The target was a bulb-type lectin domain-containing protein from Gobiidae.

Target sequence: MRALQSHSRPTLTLTCALCRTMSRTSISTNQELRCGEFIESLNGEYYAIMQHDSNMVVYKRDHGPVWATGTNQCSGTRLVVQSDGDLVLFDSEKSVVWHSCSHVEPLSSTMRLTMCNNGELCLDNDGDTIWSSRANVEEKKK

Starting nanobody, numbered sequentially along the chain: QVQLQESGGGLVQAGGSLRLSCAASGSVSSIEEGGWYRQAPGKQREFVAISPGTIQLYAGSVKGRFTISRDNAKNTVYLQMNSLEPEDTAVYYCNVYVDNKLYWGQGTQVTVSA

In silico complex, binder last:
């Protein structure tokens, strides 16, 4: 993740504190996490990180990974929240590397992927959970 | 093409310290991310530390004892390892993201004797 520099009015300077990256807890329909990007729980205890090794991993602070797609030997580059309710990890050629299998009908513009305070990565359709990382979770020992 | 050189490993008694280095040469830009992993004999590779963006995350087994850091002037990622225990014995691997590509180090043996 990189810090995003913003601008200031004449005679006023933007302080370094105002240049800090804003943490996000969720992404929504048709948004994506690209390699190096993450969402963070409000309590600061959990991070869902799209890694440069193609693995999508939920970390618990001061503990380590607690869930992953297990795709670290694949070529995934972006995790996309689709309007059909599927959460999909694509490679650069748009091939599916992993997906949540959470398709719904009809298509929706109100999908939301949230890193929750309880350590679940949750996908909601208009506030109703349609998938979570805990549904069939096996804890990774890495 | 970028090449990584790991250094700083070796034999140390329990309670001692080591500093691992993972230096990138041949790059046109500075390192953007780094991570450390380890593999003990007969075990799978396990997570030690990563530094995505401006945050640092650690495995529970090393929290408070290990610190990941980066020196962009030297294009190097470090792992400072304090209060070492025999259970820290492993081959340590770094990875770095630089020039839009992920690179892995060759591995460095760390051995902690009782």
């Amino acid at each position: 993740m990189r810090a995003l520099q913003s601008h200031s009015r004449p005679t006023l300077t933007l302080t370094c504190a105002l240049c800090r990256t804003m943490s996000r807890t969720s992404i929504s329909t048709n948004q994506e996490l690209r390699c190096g990007e993450f969402i963070e729980s409000l309590n600061g205890e959990y991070y869902a990180i799209m890694q440069h090794d193609s693995n999508m991993v939920v970390y618990k602070r001061d503990h380590g990974p607690v869930w992953a797609t297990g795709t670290n030997q694949c070529s995934g580059t972006r995790l996309v929240v689709q309007s059909d309710g599927d959460l999909v990890l694509f490679d650069s050629e748009k091939s599916v590397v992993w997906h949540s299998c959470s398709h719904v009908e009809p298509l929706s513009s109100t999908m939301r992927l949230t890193m929750c305070n309880n350590g679940e990565l949750c996908l909601d359709n208009d506030g109703d959970t349609i998938w979570s990382s805990r549904a069939n979770v096996e804890e990774k020992k890495k | 093409q970028v090449q990584l050189q790991e250094s700083g490993g070796g034999l140390v008694q329990a309670g001692g310290s080591l500093r691992l280095s993972c230096a990138a040469s041949g790059s046109v830009s500075s390192i953007e991310e780094g991570g450390w992993y380890r593999q003990a004999p007969g075990k799978q590779r396990e997570f030690v530390a990563i530094s995505p963006g401006t945050i640092q995350l650690y495995a529970g087994s090393v929290k408070g004892r290990f610190t990941i850091s980066r020196d962009n002037a030297k294009n190097t990622v470090y792992l400072q390892m304090n209060s070492l225990e025999p259970e820290d014995t492993a081959v340590y691997y770094c990875n770095v993201y630089v020039d839009n590509k992920l690179y892995w180090g060759q591995g460095t043996q760390v051995t902690v004797s009782a």

All structures and effects on binding described here were computed, and none was measured.

The first round changed K to R at position 101 of the nanobody, and predicted affinity stayed about the same. Neither side chain at this CDR3 position made lasting contact with the target, so exchanging one positive group for another probably left the interface undisturbed. The starting design remained the template, the best design so far and the basis for the next round.

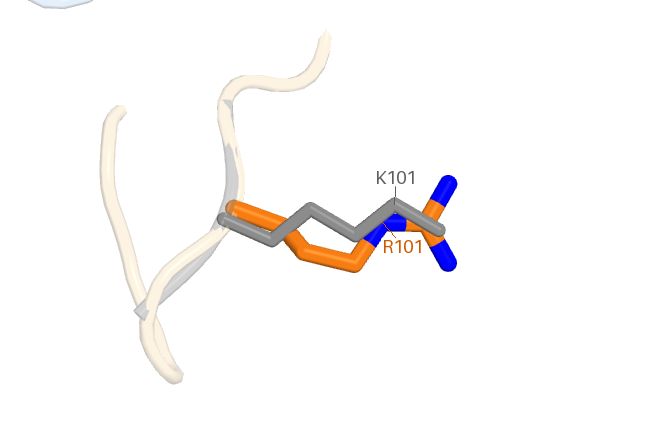
K to R at position 101, with the old side chain gray and the new one orange; target residues, blue in close-ups, were too distant to be drawn here. These views use one predicted model apiece and draw its polar contacts as dashes; a bond that most other predictions lack is treated as absent in the text.

In the second round, E to Q at position 33 in CDR1 was predicted to impair binding severely. Glutamine lay against target H52 just as glutamate had, so the contacts did not explain the loss. Because the two residues are nearly the same shape, the negative charge or the hydrogen-bonding pattern of the carboxylate may have mattered.

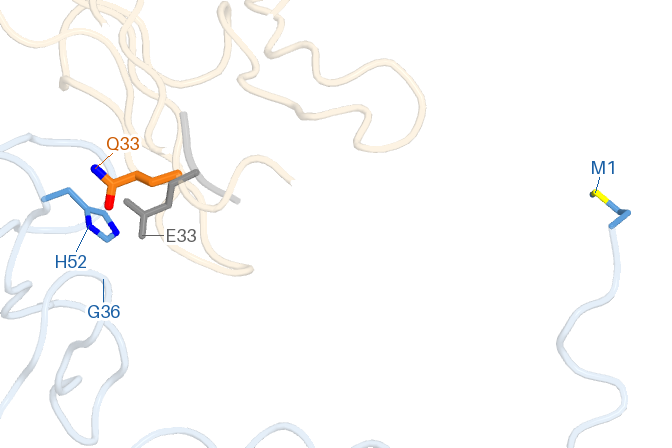
E to Q at position 33, shown with target M1, G36 and H52.

The third round substituted L to F at position 57 in CDR2, and predicted affinity decreased sharply. Leucine had rested against the rings of target Y47 and Y59, whereas the variant could not be placed reliably on the target. Both residues are hydrophobic, which suggested that the larger, rigid ring was a poor fit beside these tyrosines.

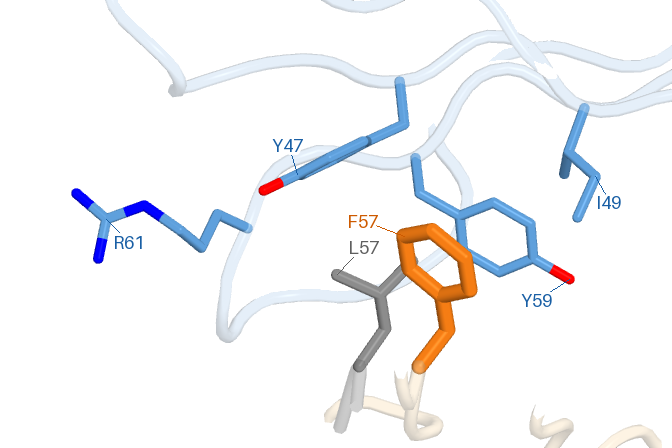
L to F at position 57, beside target Y47, I49, Y59 and R61.

The fourth round combined I to L at position 50 and Y to F at position 58, both in CDR2, with L to V at position 102 in CDR3. Together they were predicted to impair binding greatly. Position 50 still met target Y59, and position 58 kept its main-chain hydrogen bond to the backbone of target H63. The shorter valine retained target H52 but no longer reached D53, although the loss in predicted affinity could not be assigned to any one substitution.

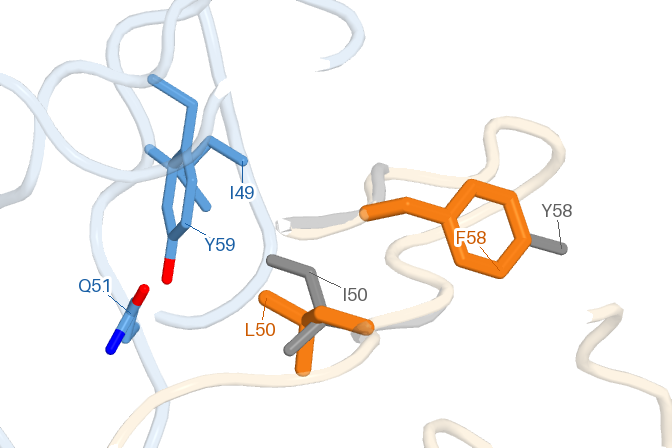
Y to F at position 58 and I to L at position 50, with target I49, Q51 and Y59.

A large decrease in predicted affinity followed L to S at position 102 in the fifth round. Leucine had leaned on target H52 and D53, while serine held no persistent contact. The small polar side chain apparently lacked the reach and nonpolar surface to cover this patch.

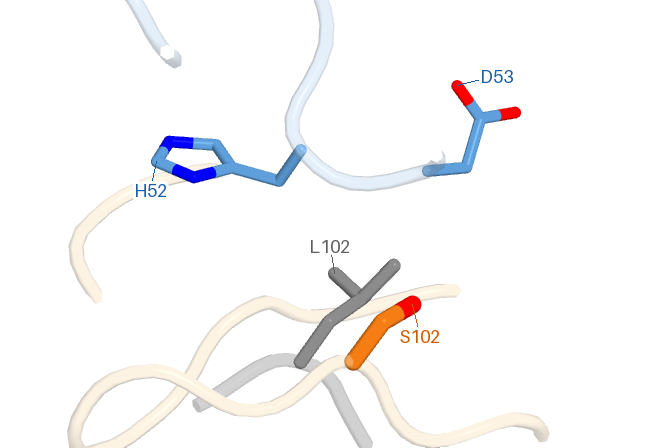
L to S at position 102, next to target H52 and D53.

The sixth round introduced E to S at position 33, I to W at position 50 and L to Q at position 102, a set predicted to impair binding severely. The original residues had touched target H52, Y59 and D53 between them, and no dependable bound arrangement emerged for the variant. Lost charge, added bulk and added polarity could each have contributed.

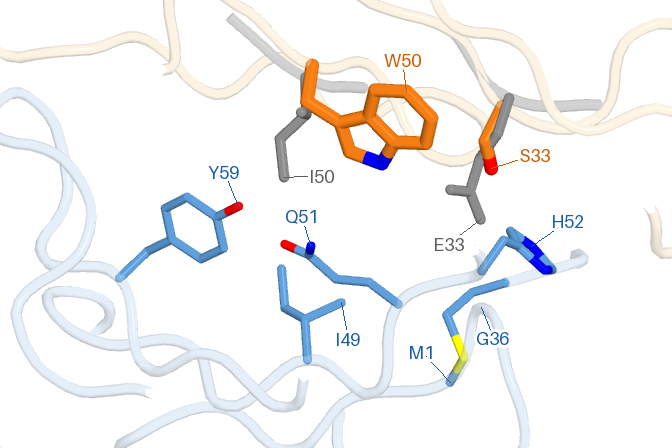
I to W at position 50 and E to S at position 33, overlaid on the template's pose near target I49, Q51, H52 and Y59.

With L to R at position 102 in the seventh round, predicted affinity decreased steeply. Arginine might in principle have paired with target D53, but the leucine contacts with H52 and D53 gave way to a complex of uncertain geometry. Taken with the serine result, this pointed to a preference for a medium-sized nonpolar side chain.

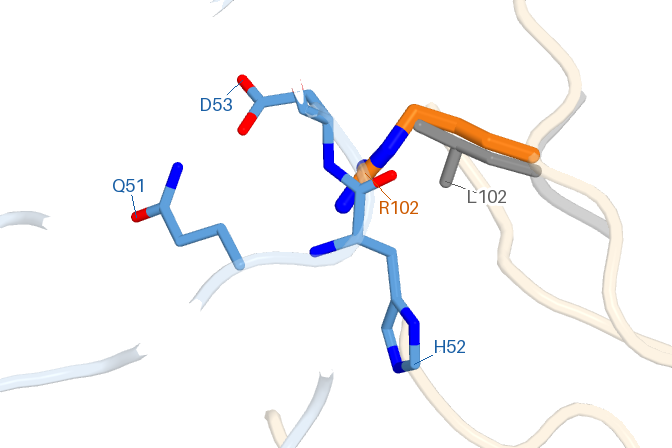
L to R at position 102, superimposed on the template's pose with target Q51, H52 and D53.

In the eighth round, I to W at position 55 in CDR2 was predicted to impair binding greatly. Isoleucine had sat against target F38 and Y47, and with tryptophan the nanobody's placement became unreliable. This aromatic patch probably had room for an aliphatic side chain but not for an indole.

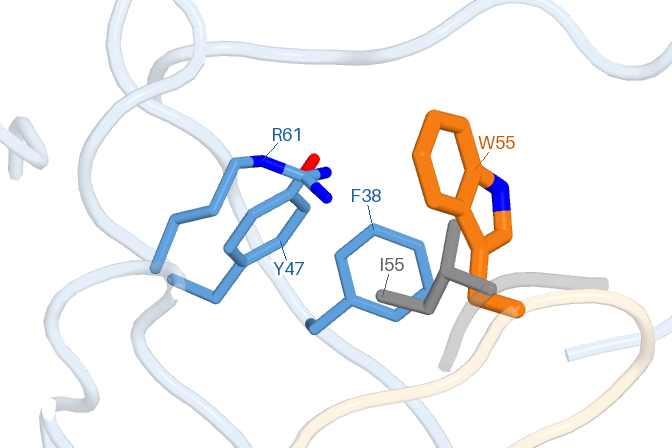
I to W at position 55, laid onto the template's pose with target F38, Y47 and R61.

The ninth round changed Y to P at position 58, with a large decrease in predicted affinity. Tyrosine had formed a backbone hydrogen bond with target H63, and the proline variant yielded no trustworthy model of the complex. Proline lacks an amide hydrogen and restricts the main chain, either of which could have disrupted a pairing that phenylalanine had preserved.

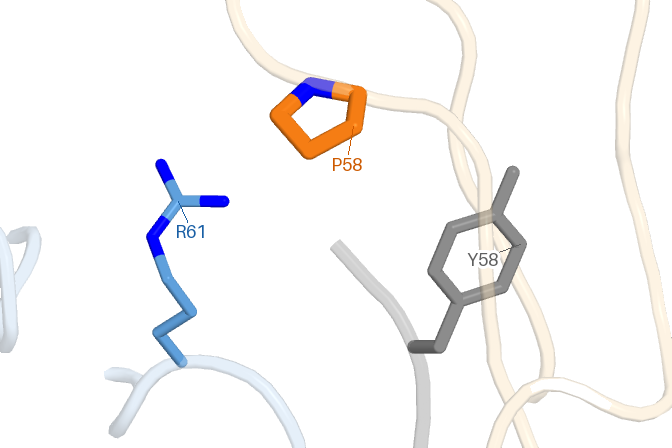
Y to P at position 58, overlaid on the template's pose beside target R61.

G to E at position 53 in CDR2, in the tenth round, left predicted affinity essentially unchanged. Glycine had made no stable contact, and glutamate only grazed target G36, E37 and F38. The site seemed to tolerate a side chain without profiting from this one, and the starting design was still the template.

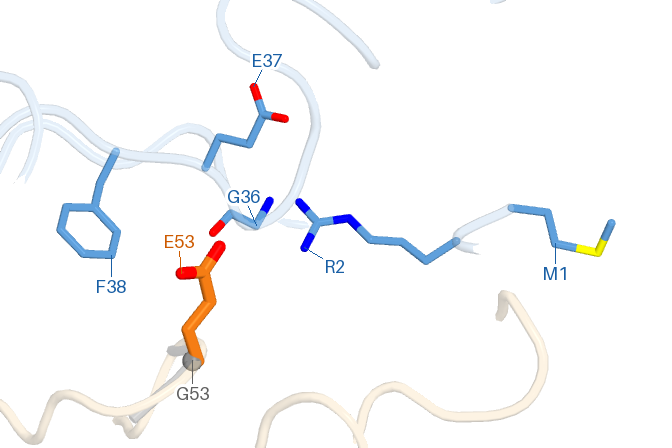
G to E at position 53, with target residues including G36, E37 and F38.

In the eleventh round, Y to T at position 97 in CDR3 was predicted to improve binding. Both residues lay against target H52, so no new partner accounted for the gain. The compact threonine may have fitted more easily beside the histidine than the tyrosine ring had. This variant became the template.

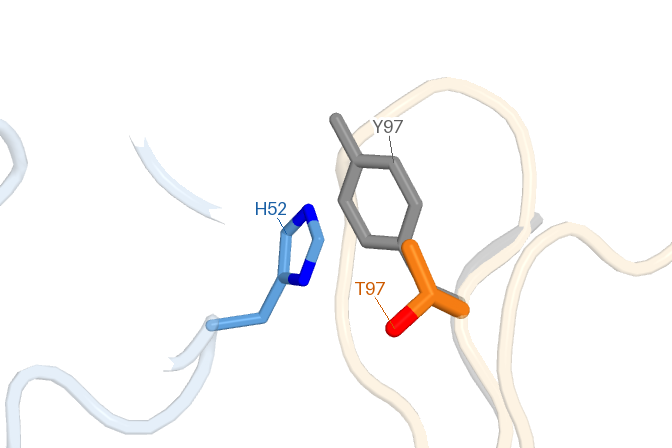
Y to T at position 97, next to target H52.

The twelfth round substituted E to L at position 32 in CDR1, and predicted affinity decreased sharply. Glutamate had lacked a regular partner, whereas leucine reached target H52, and binder E33 gained contacts with target Q51 and H52, including a hydrogen bond to the histidine's backbone. However, binder I55 left target F38, binder L102 left target H52, and binder G60 lost its backbone hydrogen bond with target H63. The local gains appeared to come at the expense of the wider interface, and the substitution was not kept.

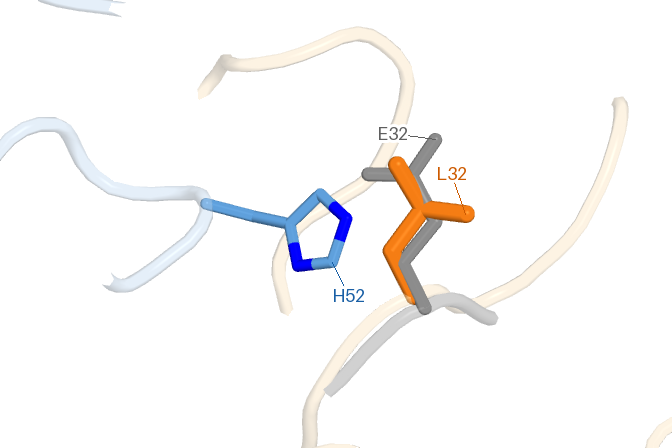
E to L at position 32 near target H52, with the template laid onto the variant's pose.

The thirteenth round made three substitutions in CDR2: P to V at position 52, T to R at position 54 and I to L at position 55. Predicted affinity increased. Valine kept the contact that proline had made with target I49, arginine settled against target F38 where threonine had no consistent partner, and leucine added I49 to the existing contacts with F38 and Y47.

The nanobody also shifted, bringing its E32 against target H52 and its E33 against target Q51, with a hydrogen bond from E33 to the H52 backbone. Binder G60 lost its bond to target H63, and binder L102 moved off H52. Fuller coverage of the hydrophobic patch was a plausible reason for the gain, but the substitutions were not tested separately. All three passed into the template.

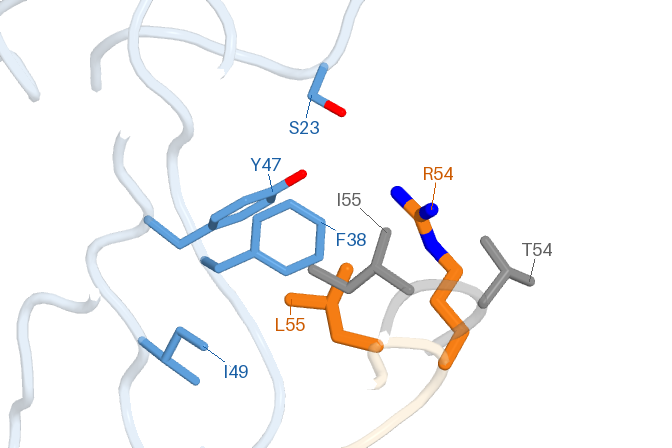
I to L at position 55 and T to R at position 54, with target S23, F38, Y47 and I49.

In the fourteenth round, I to W at position 50, A to I at position 59 and L to F at position 102 were together predicted to impair binding severely. Isoleucine at position 50 had touched only target Y59, while tryptophan pressed against and hydrogen-bonded to both Q51 and Y59. Position 59 in CDR2 still only brushed target D62 and H63, and position 102 exchanged target D53 for N72 and Q73. Elsewhere, binder R54 lost target F38, and binder Y58 lost its backbone bond with target H63. The added bulk may have displaced CDR2, and the template was retained.

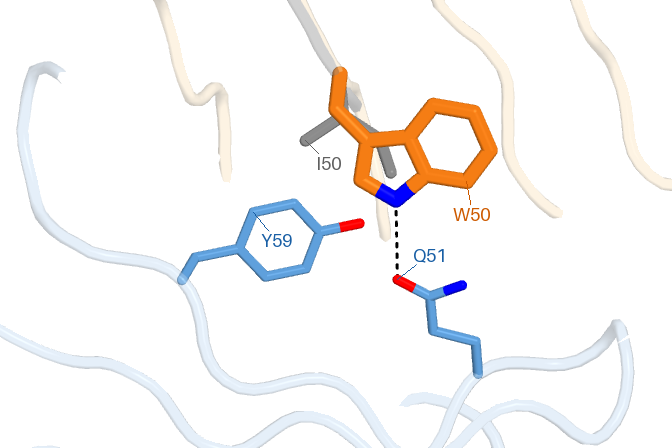
I to W at position 50 beside target Q51 and Y59, with the template laid onto the variant's pose.

The fifteenth round changed G to S at position 53, and predicted affinity increased. Where glycine had made no lasting contact, serine nestled against target G36 and F38 and hydrogen-bonded to the G36 backbone. Its short polar side chain probably suited this spot better than the longer glutamate, which had only skimmed it. The substitution was carried forward.

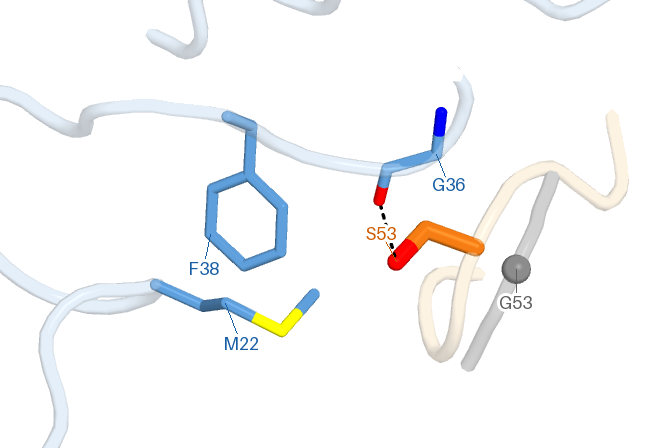
G to S at position 53, shown with target M22, G36 and F38.

The sixteenth round combined S to V at position 53, T to Q at position 97 and N to K at position 100, which was predicted to impair binding greatly. Valine lost the hydrogen bond to target G36 and the contact with F38, scarcely reaching G36 at all. Glutamine kept target H52 but not D53, which threonine had also touched in this template. Lysine, in CDR3, merely brushed H52, whose backbone had hydrogen-bonded to the asparagine.

Binder E32 and R54 also lost target H52 and F38, respectively. These losses were apparently not offset by new contacts from binder V52, G60 and L102, or by the separation of binder E33 from the like-charged target D53. The share of each substitution remained unknown, and none was kept.

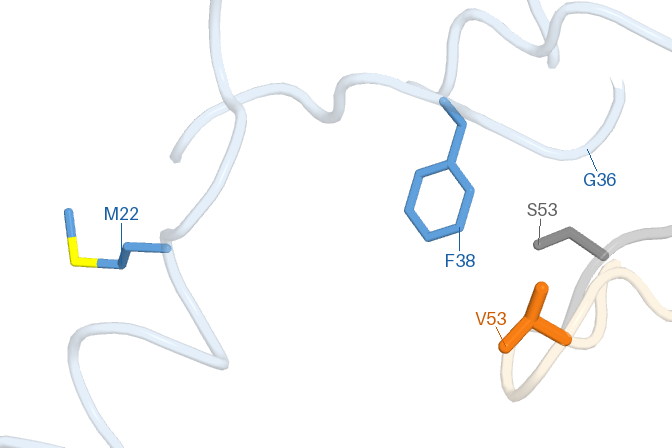
S to V at position 53, shown with target M22, G36 and F38.

The best design overall was the template from the fifteenth round, with a predicted affinity far above that of the starting nanobody and a confidently modelled interface. It carried P to V at position 52, G to S at position 53, T to R at position 54, I to L at position 55 and Y to T at position 97.

Final sequence: QVQLQESGGGLVQAGGSLRLSCAASGSVSSIEEGGWYRQAPGKQREFVAISVSRLQLYAGSVKGRFTISRDNAKNTVYLQMNSLEPEDTAVYYCNVTVDNKLYWGQGTQVTVSA

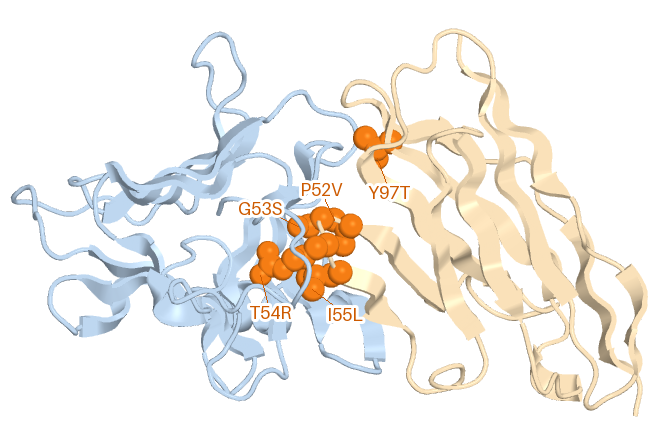
The whole final complex, with the target pale blue, the nanobody pale orange and the side chains that differ from the start as orange spheres.

Taken together, the predictions favored a binder that covered target F38, Y47, I49 and Y59 with moderately sized aliphatic side chains, here I50, V52, L55 and L57. Beside these, they favored a small hydrogen-bonding residue at position 53 for the target G36 backbone, with binder R54 lying on F38. Binder F47, never varied, covered target Y59, G64 and P65. Along the same stretch, the backbones of binder Y58 and G60 paired with those of target H63 and D62, respectively, and binder K63 formed a salt bridge with D62.

Around target H52 and D53, the predictions favored glutamate at positions 32 and 33, even with E33 close to the negative D53, along with a compact threonine at 97 and leucine at 102, while binder N100 bonded to the H52 backbone. They disfavored aromatic rings at 55 and 57, proline at 58, leucine at 32, glutamine at 33, and serine or arginine at 102. Tryptophan at 50 fared poorly too, though it was tried only in combination. Added contacts alone did not ensure a predicted gain when others were lost elsewhere in the interface.